Mutants of an antibody Fv against an anti-sigma factor antagonist

The target was an anti-sigma factor antagonist from Phycisphaerae: MNDRTPLKVTTSDHDGARVLHPQGEIGYQEAPEFRTFVRAAFDAKPRAVVVDLGGVAYMGTPGVATLVEGLQISKRVGIPLVVAAMNDRVRAIFEIARLHTVFKIAASVDEAVKP

The starting Fv, with its heavy chain (HC) and light chain (LC) each numbered sequentially, was: VH: QVQLVESGGGLVKPGGSLRLSCAASGFTLRDNLVSWVRQAPGKGLEWVGRILSKKLGGTTDYAAPVKGRFTFSRDDSKNTLYLQMSSLKTEDTALYYCTTVDEGSYGPGPLKEYWGQGTLVTVSS VL: DIQMTQSPSSLSASVGDRVTITCRASQSIDIFLNWYQQKPGKAPKFLIYAASILAGGVPSRFRGSGSGTDFTLTISSLQPEDFATYYCQQLNPLSSTFGQGTKVEIK

Structure prediction before any mutation:
């Protein structure tokens, strides 16, 4: 049977920036839950929303689509969205889809949270 | 100025081989995803395959009709990507383009995609 | 492979017309769709990526929309330079496919 690691999302705050720390995989079954965390992060009206992908070993197209939805919210409410710490597997999906020019991308969370 | 130039096309008999080149100037090919697209005379566009940047492992993917017959390779010292074609069929007759995006396109900003002029491969008895 | 079906195969239009071209995927591709313009004897020109984001230098009269399986390219006021063939392309991590093309001709 398909026993995937459950998605776990924790949050932290750094100088007014809200940081999401998803852990595990973000595929078809995980995307709805991840979407709710992204929306809640913007609802808190932080200085910025940062998505830490350092704990994400795999992200399918539904997962990437939730980040695009987050970017649409970001533009609508005027709160920056930064994607941080992608591994090479996730980065390749962004490049294939031409999304590497759509998001503000940081190599680390420390870089992403700077004003 | 970014430029891609394809070369190596020509007339070849079925079962034959050709090696196409995609030479770049104005940017570094190894740092970028490169795709090949072909277009048979009077027909639409057909994706042939892609090779990821060296940083991302240089992984290749090929369209089903060419898988096992076409192979990408890269010569970083010449800033050139090669498409080795073997076991050519009449259905492979097409103008072959290489295409890429500029390596400096990371982060928010307008995206440009660069195409060469194409090189014609004719597979005929 | 994911099949991409464009509609119509061709259309005739006048300068100033609103033109709509559709592209349907055989299965969901989320937002991973490009649009290209191609004139005879020329390489394709990249217009739109991620279903709706304009490529650099593309006039704002071009608009892409859709997600899942149904996608639309709209030209809000057709210009003389817009008479061309248009292709959609799906992009997934393993492979890609183009639609068969839509030729936009002068009426």
């Amino acid at each position: 049977m398909n026993d995937r690691t459950p998605l776990k999302v924790t949050t932290s705050d750094h100088d007014g920036a809200r940081v999401l720390h998803p852990q595990g995989e973000i595929g078809y079954q995980e995307a709805p839950e991840f979407r709710t965390f992204v929306r809640a992060a913007f609802d808190a009206k932080p200085r910025a929303v940062v998505v830490d992908l350092g704990g994400v070993a795999y992200m399918g197209t539904p997962g990437v689509a939730t980040l695009v939805e987050g970017l649409q919210i970001s533009k609508r409410v005027g709160i920056p969205l930064v994607v941080a710490a992608m591994n090479d597997r996730v980065r390749a999906i962004f490049e294939i889809a031409r999304l590497h020019t759509v998001f503000k991308i940081a190599a680390s969370v420390d870089e992403a949270v700077k004003p | 100025q970014v430029q891609l130039v394809e070369s190596g096309g020509g007339l070849v008999k079925p079962g034959g081989s050709l090696r196409l080149s995609c030479a770049a100037s104005g940017f570094t090919l190894r740092d970028n995803l490169v795709s090949w697209v072909r277009q048979a005379p009077g027909k639409g566009l057909e994706w042939v395959g892609r090779i990821l940047s060296k940083k991302l492992g240089g992984t290749t993917d090929y369209a089903a009709p060419v898988k096992g017959r076409f192979t990408f390779s890269r010569d970083d010292s010449k800033n050139t990507l090669y498409l080795q074609m073997s076991s050519l069929k009449t259905e492979d007759t097409a103008l072959y383009y290489c295409t890429t995006v500029d390596e400096g396109s990371y982060g928010p900003g307008p995206l440009k995609e660069y195409w060469g002029q194409g090189t014609l491969v004719t597979v005929s008895s | 492979d994911i099949q991409m079906t464009q509609s119509p195969s061709s259309l005739s239009a006048s300068v100033g017309d609103r033109v709509t071209i559709t592209c349907r995927a055989s299965q969901s591709i989320d937002i991973f769709l490009n649009w290209y313009q191609q004139k005879p004897g020329k390489a394709p020109k990249f217009l739109i990526y991620a279903a709706s984001i304009l490529a650099g230098g593309v006039p704002s009269r071009f608009r892409g929309s859709g997600s899942g399986t149904d996608f639309t390219l709209t030209i809000s006021s057709l210009q003389p330079e817009d008479f061309a063939t248009y292709y959609c392309q799906q992009l997934n991590p393993l492979s890609s496919t183009f639609g068969q093309g839509t030729k936009v001709e002068i009426k």

All structures and effects on binding were computed rather than measured.

The first mutant combined HC L52I in CDR-H2 with HC P108T in CDR-H3. L52 had rested against target I96, and P108 against target F103 and K104. Predicted binding went down, so the starting design remained the template. I52 still reached I96, but T108 only grazed target T101, and neighbouring HC Y106 and G107 lost their hydrogen bonds to the target. The rigid proline may have been shaping the loop, although neither mutation was tested alone.

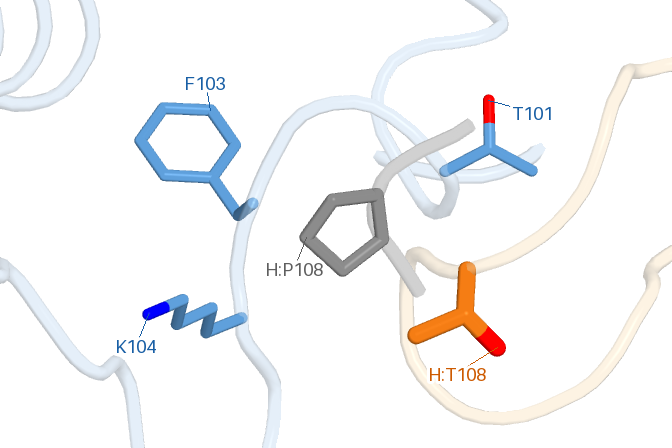
HC P108T near target T101, F103 and K104, with the old side chain in gray, the new one in orange and target residues in blue. In every panel, a dashed line is a polar contact in that particular model; the text counts only contacts that most of the models share.

HC Y106G in CDR-H3 was paired with LC F32M in CDR-L1. Y106 had touched target R91, E95, H100 and I105, hydrogen bonding to E95, while F32 had covered target T61, V64, A97 and L99. This variant was predicted to bind better and became the template. G106 made no lasting contact, and M32 kept T61 and A97. Elsewhere, LC D30 gained target P62 and LC P93 gained target I93, while several HC contacts disappeared. With so much lost, the contacts did not explain the improvement.

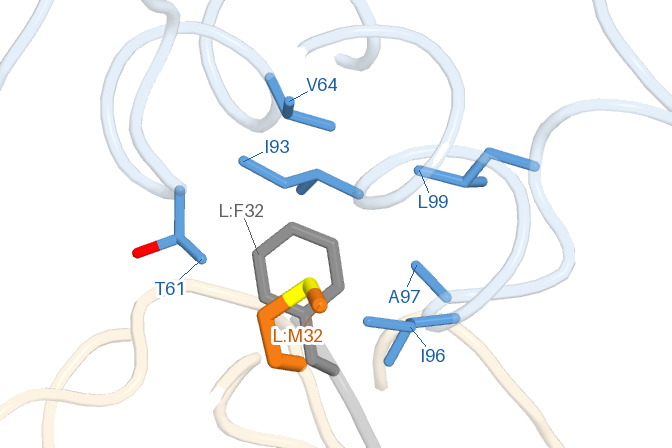
LC F32M beside target T61, V64, I93, I96, A97 and L99.

LC P93E replaced a CDR-L3 proline that lay against target T61 and I93. Versus the template, it was expected to bind about equally well and was not kept. The glutamate retained I93 but let go of T61, and HC G109 gained a backbone hydrogen bond with target T101.

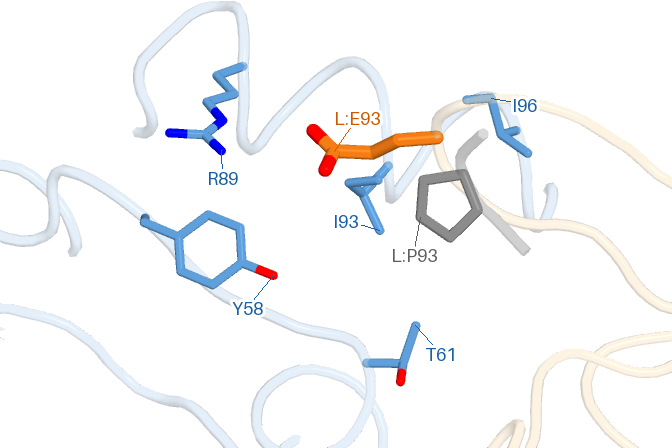
LC P93E with target Y58, T61, R89, I93 and I96.

LC N92S shortened an adjacent CDR-L3 residue that had no consistent contact with the target. Computed binding stayed about level, and the template was unchanged. The serine only brushed target I96, suggesting that neither small polar side chain contributed much here.

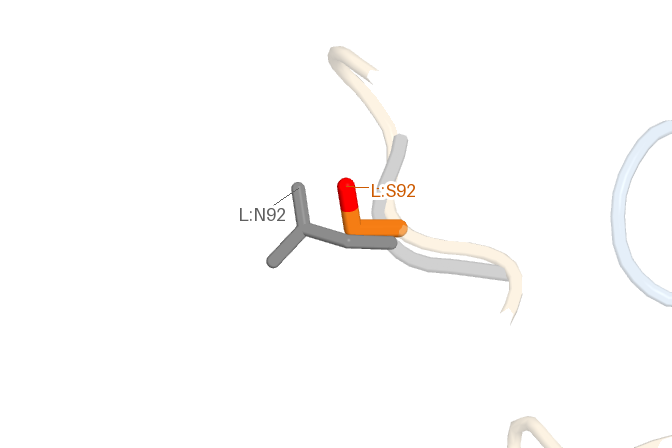
LC N92S, with no target residue near enough to be drawn.

LC I31V trimmed a CDR-L1 side chain that sat on the target's helical residues A65 and V68. The variant brought no clear predicted gain or loss and was set aside. Valine reached the same residues, so the smaller branched hydrophobe apparently sufficed.

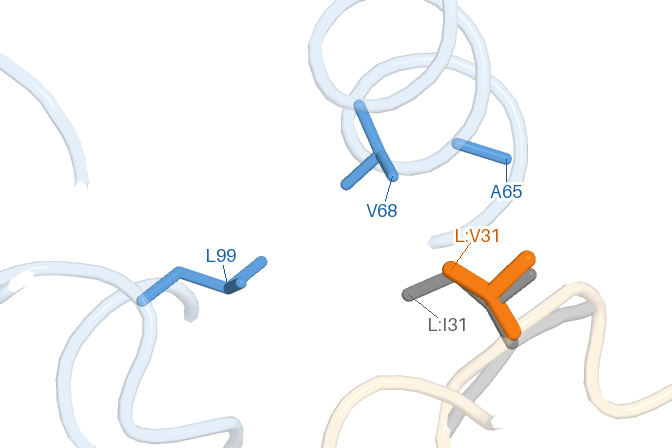
LC I31V next to target A65, V68 and L99.

LC D30S in CDR-L1 came with LC A50E in CDR-L2. D30 had hydrogen bonded to target T61 and leaned on T61 and P62, while A50 had lightly touched target L99. Versus the template, the mutant was predicted to bind far worse and was rejected. It could not be placed reliably on the target, so its contacts were unknown. Losing the aspartate or putting a charge beside a hydrophobic leucine could each have been responsible.

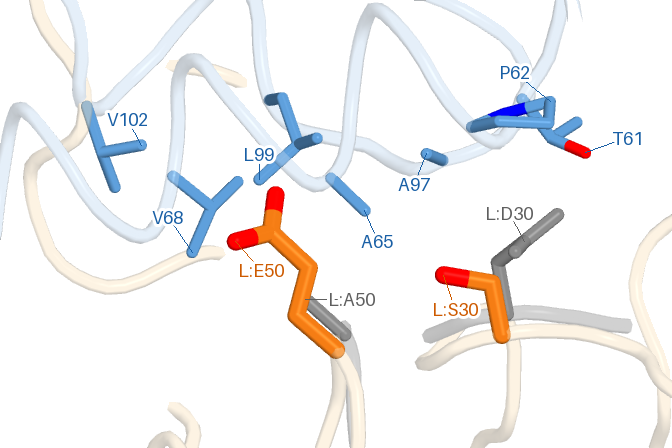
LC D30S and A50E, laid onto the earlier design's pose, with target T61, P62, A65, V68, A97, L99 and V102.

HC K55I and L56F changed neighbouring CDR-H2 residues. K55 had just reached target D88, whereas L56 had nestled against D88, R91, A92 and E95 on a target helix. Modelled binding fell sharply, and the pair was dropped. I55 grazed R91, and F56 kept only R91 and E95. New hydrogen bonds from HC L33 and S53 to E95 did not compensate. The flat ring may have fitted the helix less well than leucine, but its effect could not be separated from that of K55I.

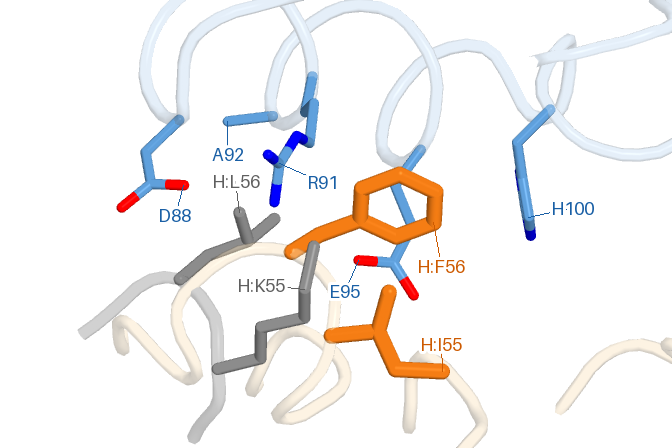
HC K55I and L56F against target D88, R91, A92, E95 and H100.

LC D30G was combined with LC L91F in CDR-L3. D30 had supplied the hydrogen bond to target T61, and L91 had contacted target I96. The variant was discarded, with far weaker predicted binding. F91 still met I96, but G30 scarcely reached T61, and LC P93 lost its hold there too. Glycine has no side chain to accept a hydrogen bond, which plausibly loosened this region, though the added bulk at 91 may also have mattered.

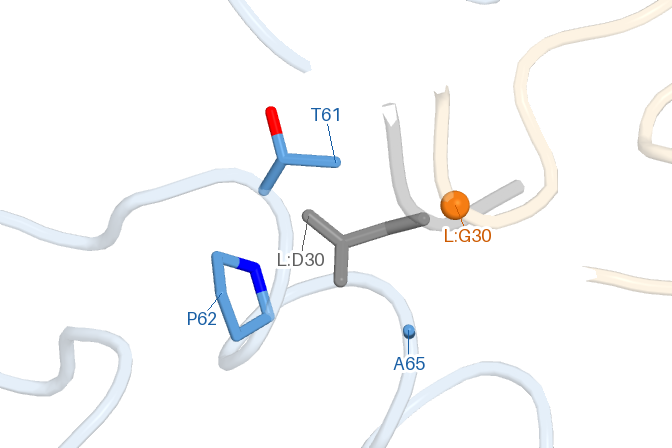
LC D30G near target T61, P62 and A65.

LC P93T returned to the proline that touched target T61 and I93. Versus the template, it bound worse in the prediction, so proline stayed. Like glutamate, threonine kept I93 and lost T61, and HC G109 again gained its bond to target T101. The contacts therefore did not explain why the two replacements fared differently.

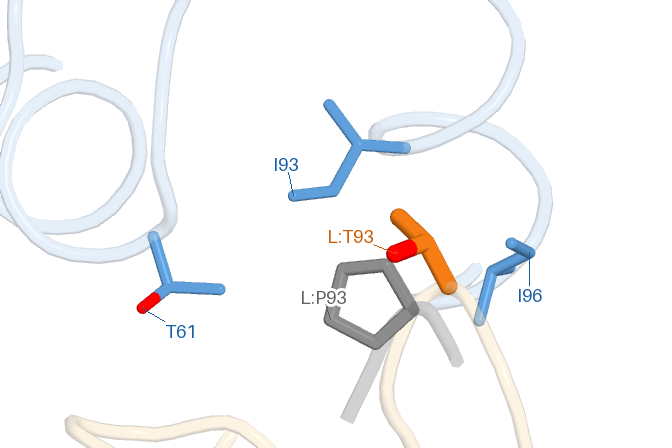
LC P93T beside target T61, I93 and I96.

HC S53P altered a CDR-H2 serine in glancing contact with target E95. Predicted binding went up, and this mutant became the template. The proline itself still only skimmed E95, but adjacent HC L52 now met target A92 and I96, and HC D102 gained a backbone hydrogen bond to target H100. LC contacts with target P62 and A65 were lost from D30 and I31, respectively. Proline restricts the backbone and may have held the loop so that L52 faced the helix.

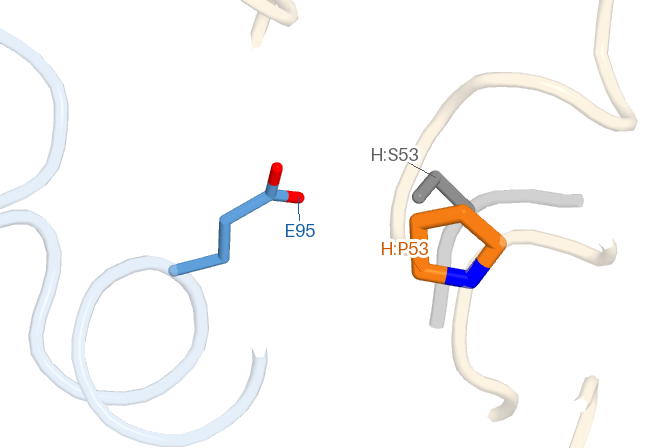
HC S53P next to target E95.

LC I53L changed the branching of a CDR-L2 side chain that rested on target V102. The variant was expected to bind worse and was dropped. Leucine lost V102 and only brushed target L99, while contacts shifted in both chains. Since both residues are hydrophobic and of the same size, shape was the likely difference.

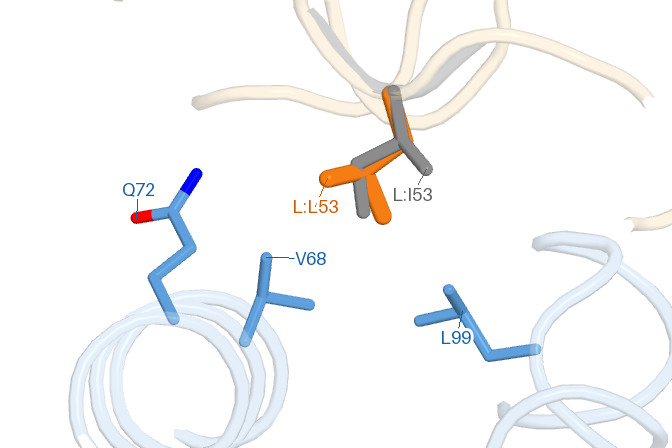
LC I53L, with the old binder laid onto the new pose, near target V68, Q72 and L99.

HC L111A cut back a CDR-H3 leucine that lay against R98 and H100 in a target loop. Versus the template, it was predicted to bind better and was carried forward. Alanine gave up that packing but made a backbone hydrogen bond to target T101. Among other shifts, LC D30 regained target P62 and LC I31 regained A65, although HC K55 came close to the like charge of target R91. The smaller side chain may have let CDR-H3 settle closer to the target loop.

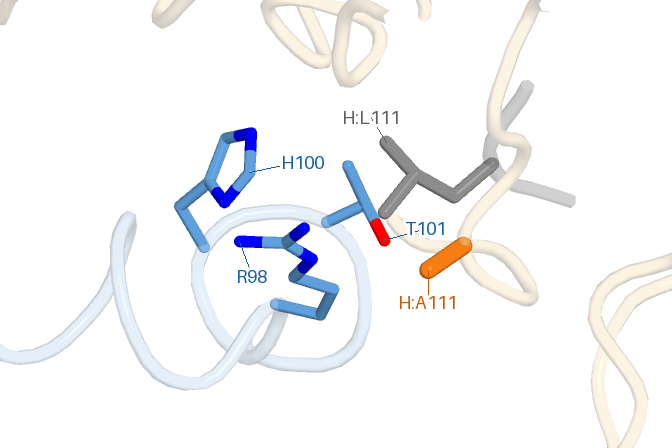
HC L111A with target R98, H100 and T101.

LC D30M replaced, on its own, the aspartate that hydrogen bonded to target T61 and touched P62. Computed binding dropped steeply, and the template was retained. Methionine lay along target T61, V64 and A65 without the hydrogen bond. HC E103 gained a bond to target H100 but also approached the like charge of E95. Hydrophobic contact apparently could not replace the polar interaction, in keeping with both earlier mutants that lacked D30.

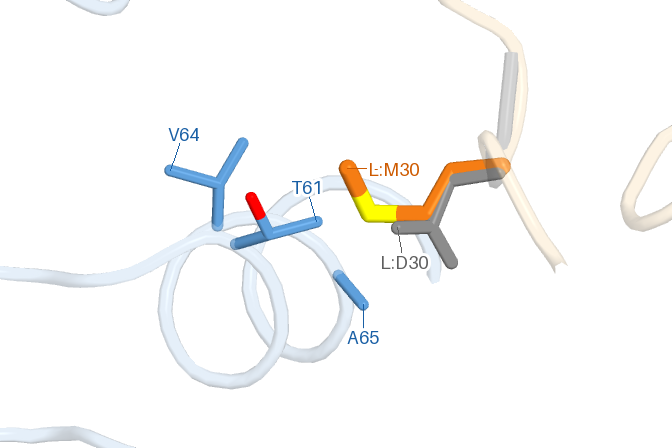
LC D30M, with the old binder laid onto the new pose, near target T61, V64 and A65.

HC L33T and S35V were made together in CDR-H1. L33 had pressed on target E95 and I96, and S35 had been marginally in touch with target R98. The variant was predicted to bind far worse and was not kept. T33 hydrogen bonded to E95 but left I96, as did HC L52, and V35 had no stable contact. Uncovering the hydrophobic I96 was a plausible cause, though S35V might also have disturbed the antibody's own packing.

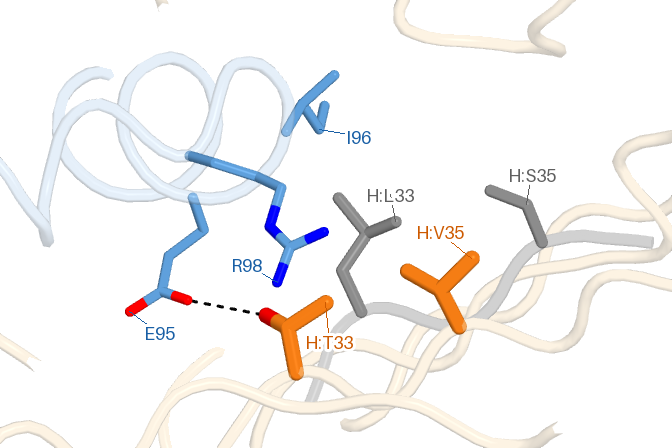
HC L33T and S35V beside target E95, I96 and R98.

The best design carried HC S53P, Y106G and L111A with LC F32M. It was predicted to bind far better than the starting Fv, with a confidently modelled interface. Its sequence was: VH: QVQLVESGGGLVKPGGSLRLSCAASGFTLRDNLVSWVRQAPGKGLEWVGRILPKKLGGTTDYAAPVKGRFTFSRDDSKNTLYLQMSSLKTEDTALYYCTTVDEGSGGPGPAKEYWGQGTLVTVSS VL: DIQMTQSPSSLSASVGDRVTITCRASQSIDIMLNWYQQKPGKAPKFLIYAASILAGGVPSRFRGSGSGTDFTLTISSLQPEDFATYYCQQLNPLSSTFGQGTKVEIK

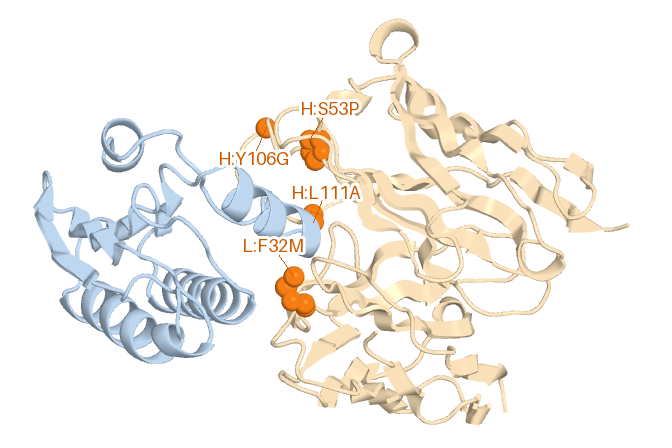
The whole final complex, with the target in pale blue, the binder in pale orange and side chains that differ from the start as orange spheres.

Overall, the predictions favored aliphatic side chains along the target helix from D88 to A97, supplied by HC L33, L52 and L56, with proline at HC 53 probably supporting them. At the following target loop, they favored a small residue at HC 111 and backbone hydrogen bonds from CDR-H3 to H100 and T101. HC P108 lay on target F103 and K104, while target R98 was held by a salt bridge from HC E113 and by aromatic LC F46 and Y49, three positions that were never varied.

On the light chain, the clearest preferences were for aspartate at 30, hydrogen bonded to target T61, and isoleucine over leucine at 53. LC I31V, N92S and P93E were tolerated without predicted benefit. The predictions argued against removing LC D30 and against LC P93T. On the weaker evidence of paired mutations, they also argued against a charge at LC 50, aromatic bulk at HC 56 or LC 91, and threonine at HC 33 or 108.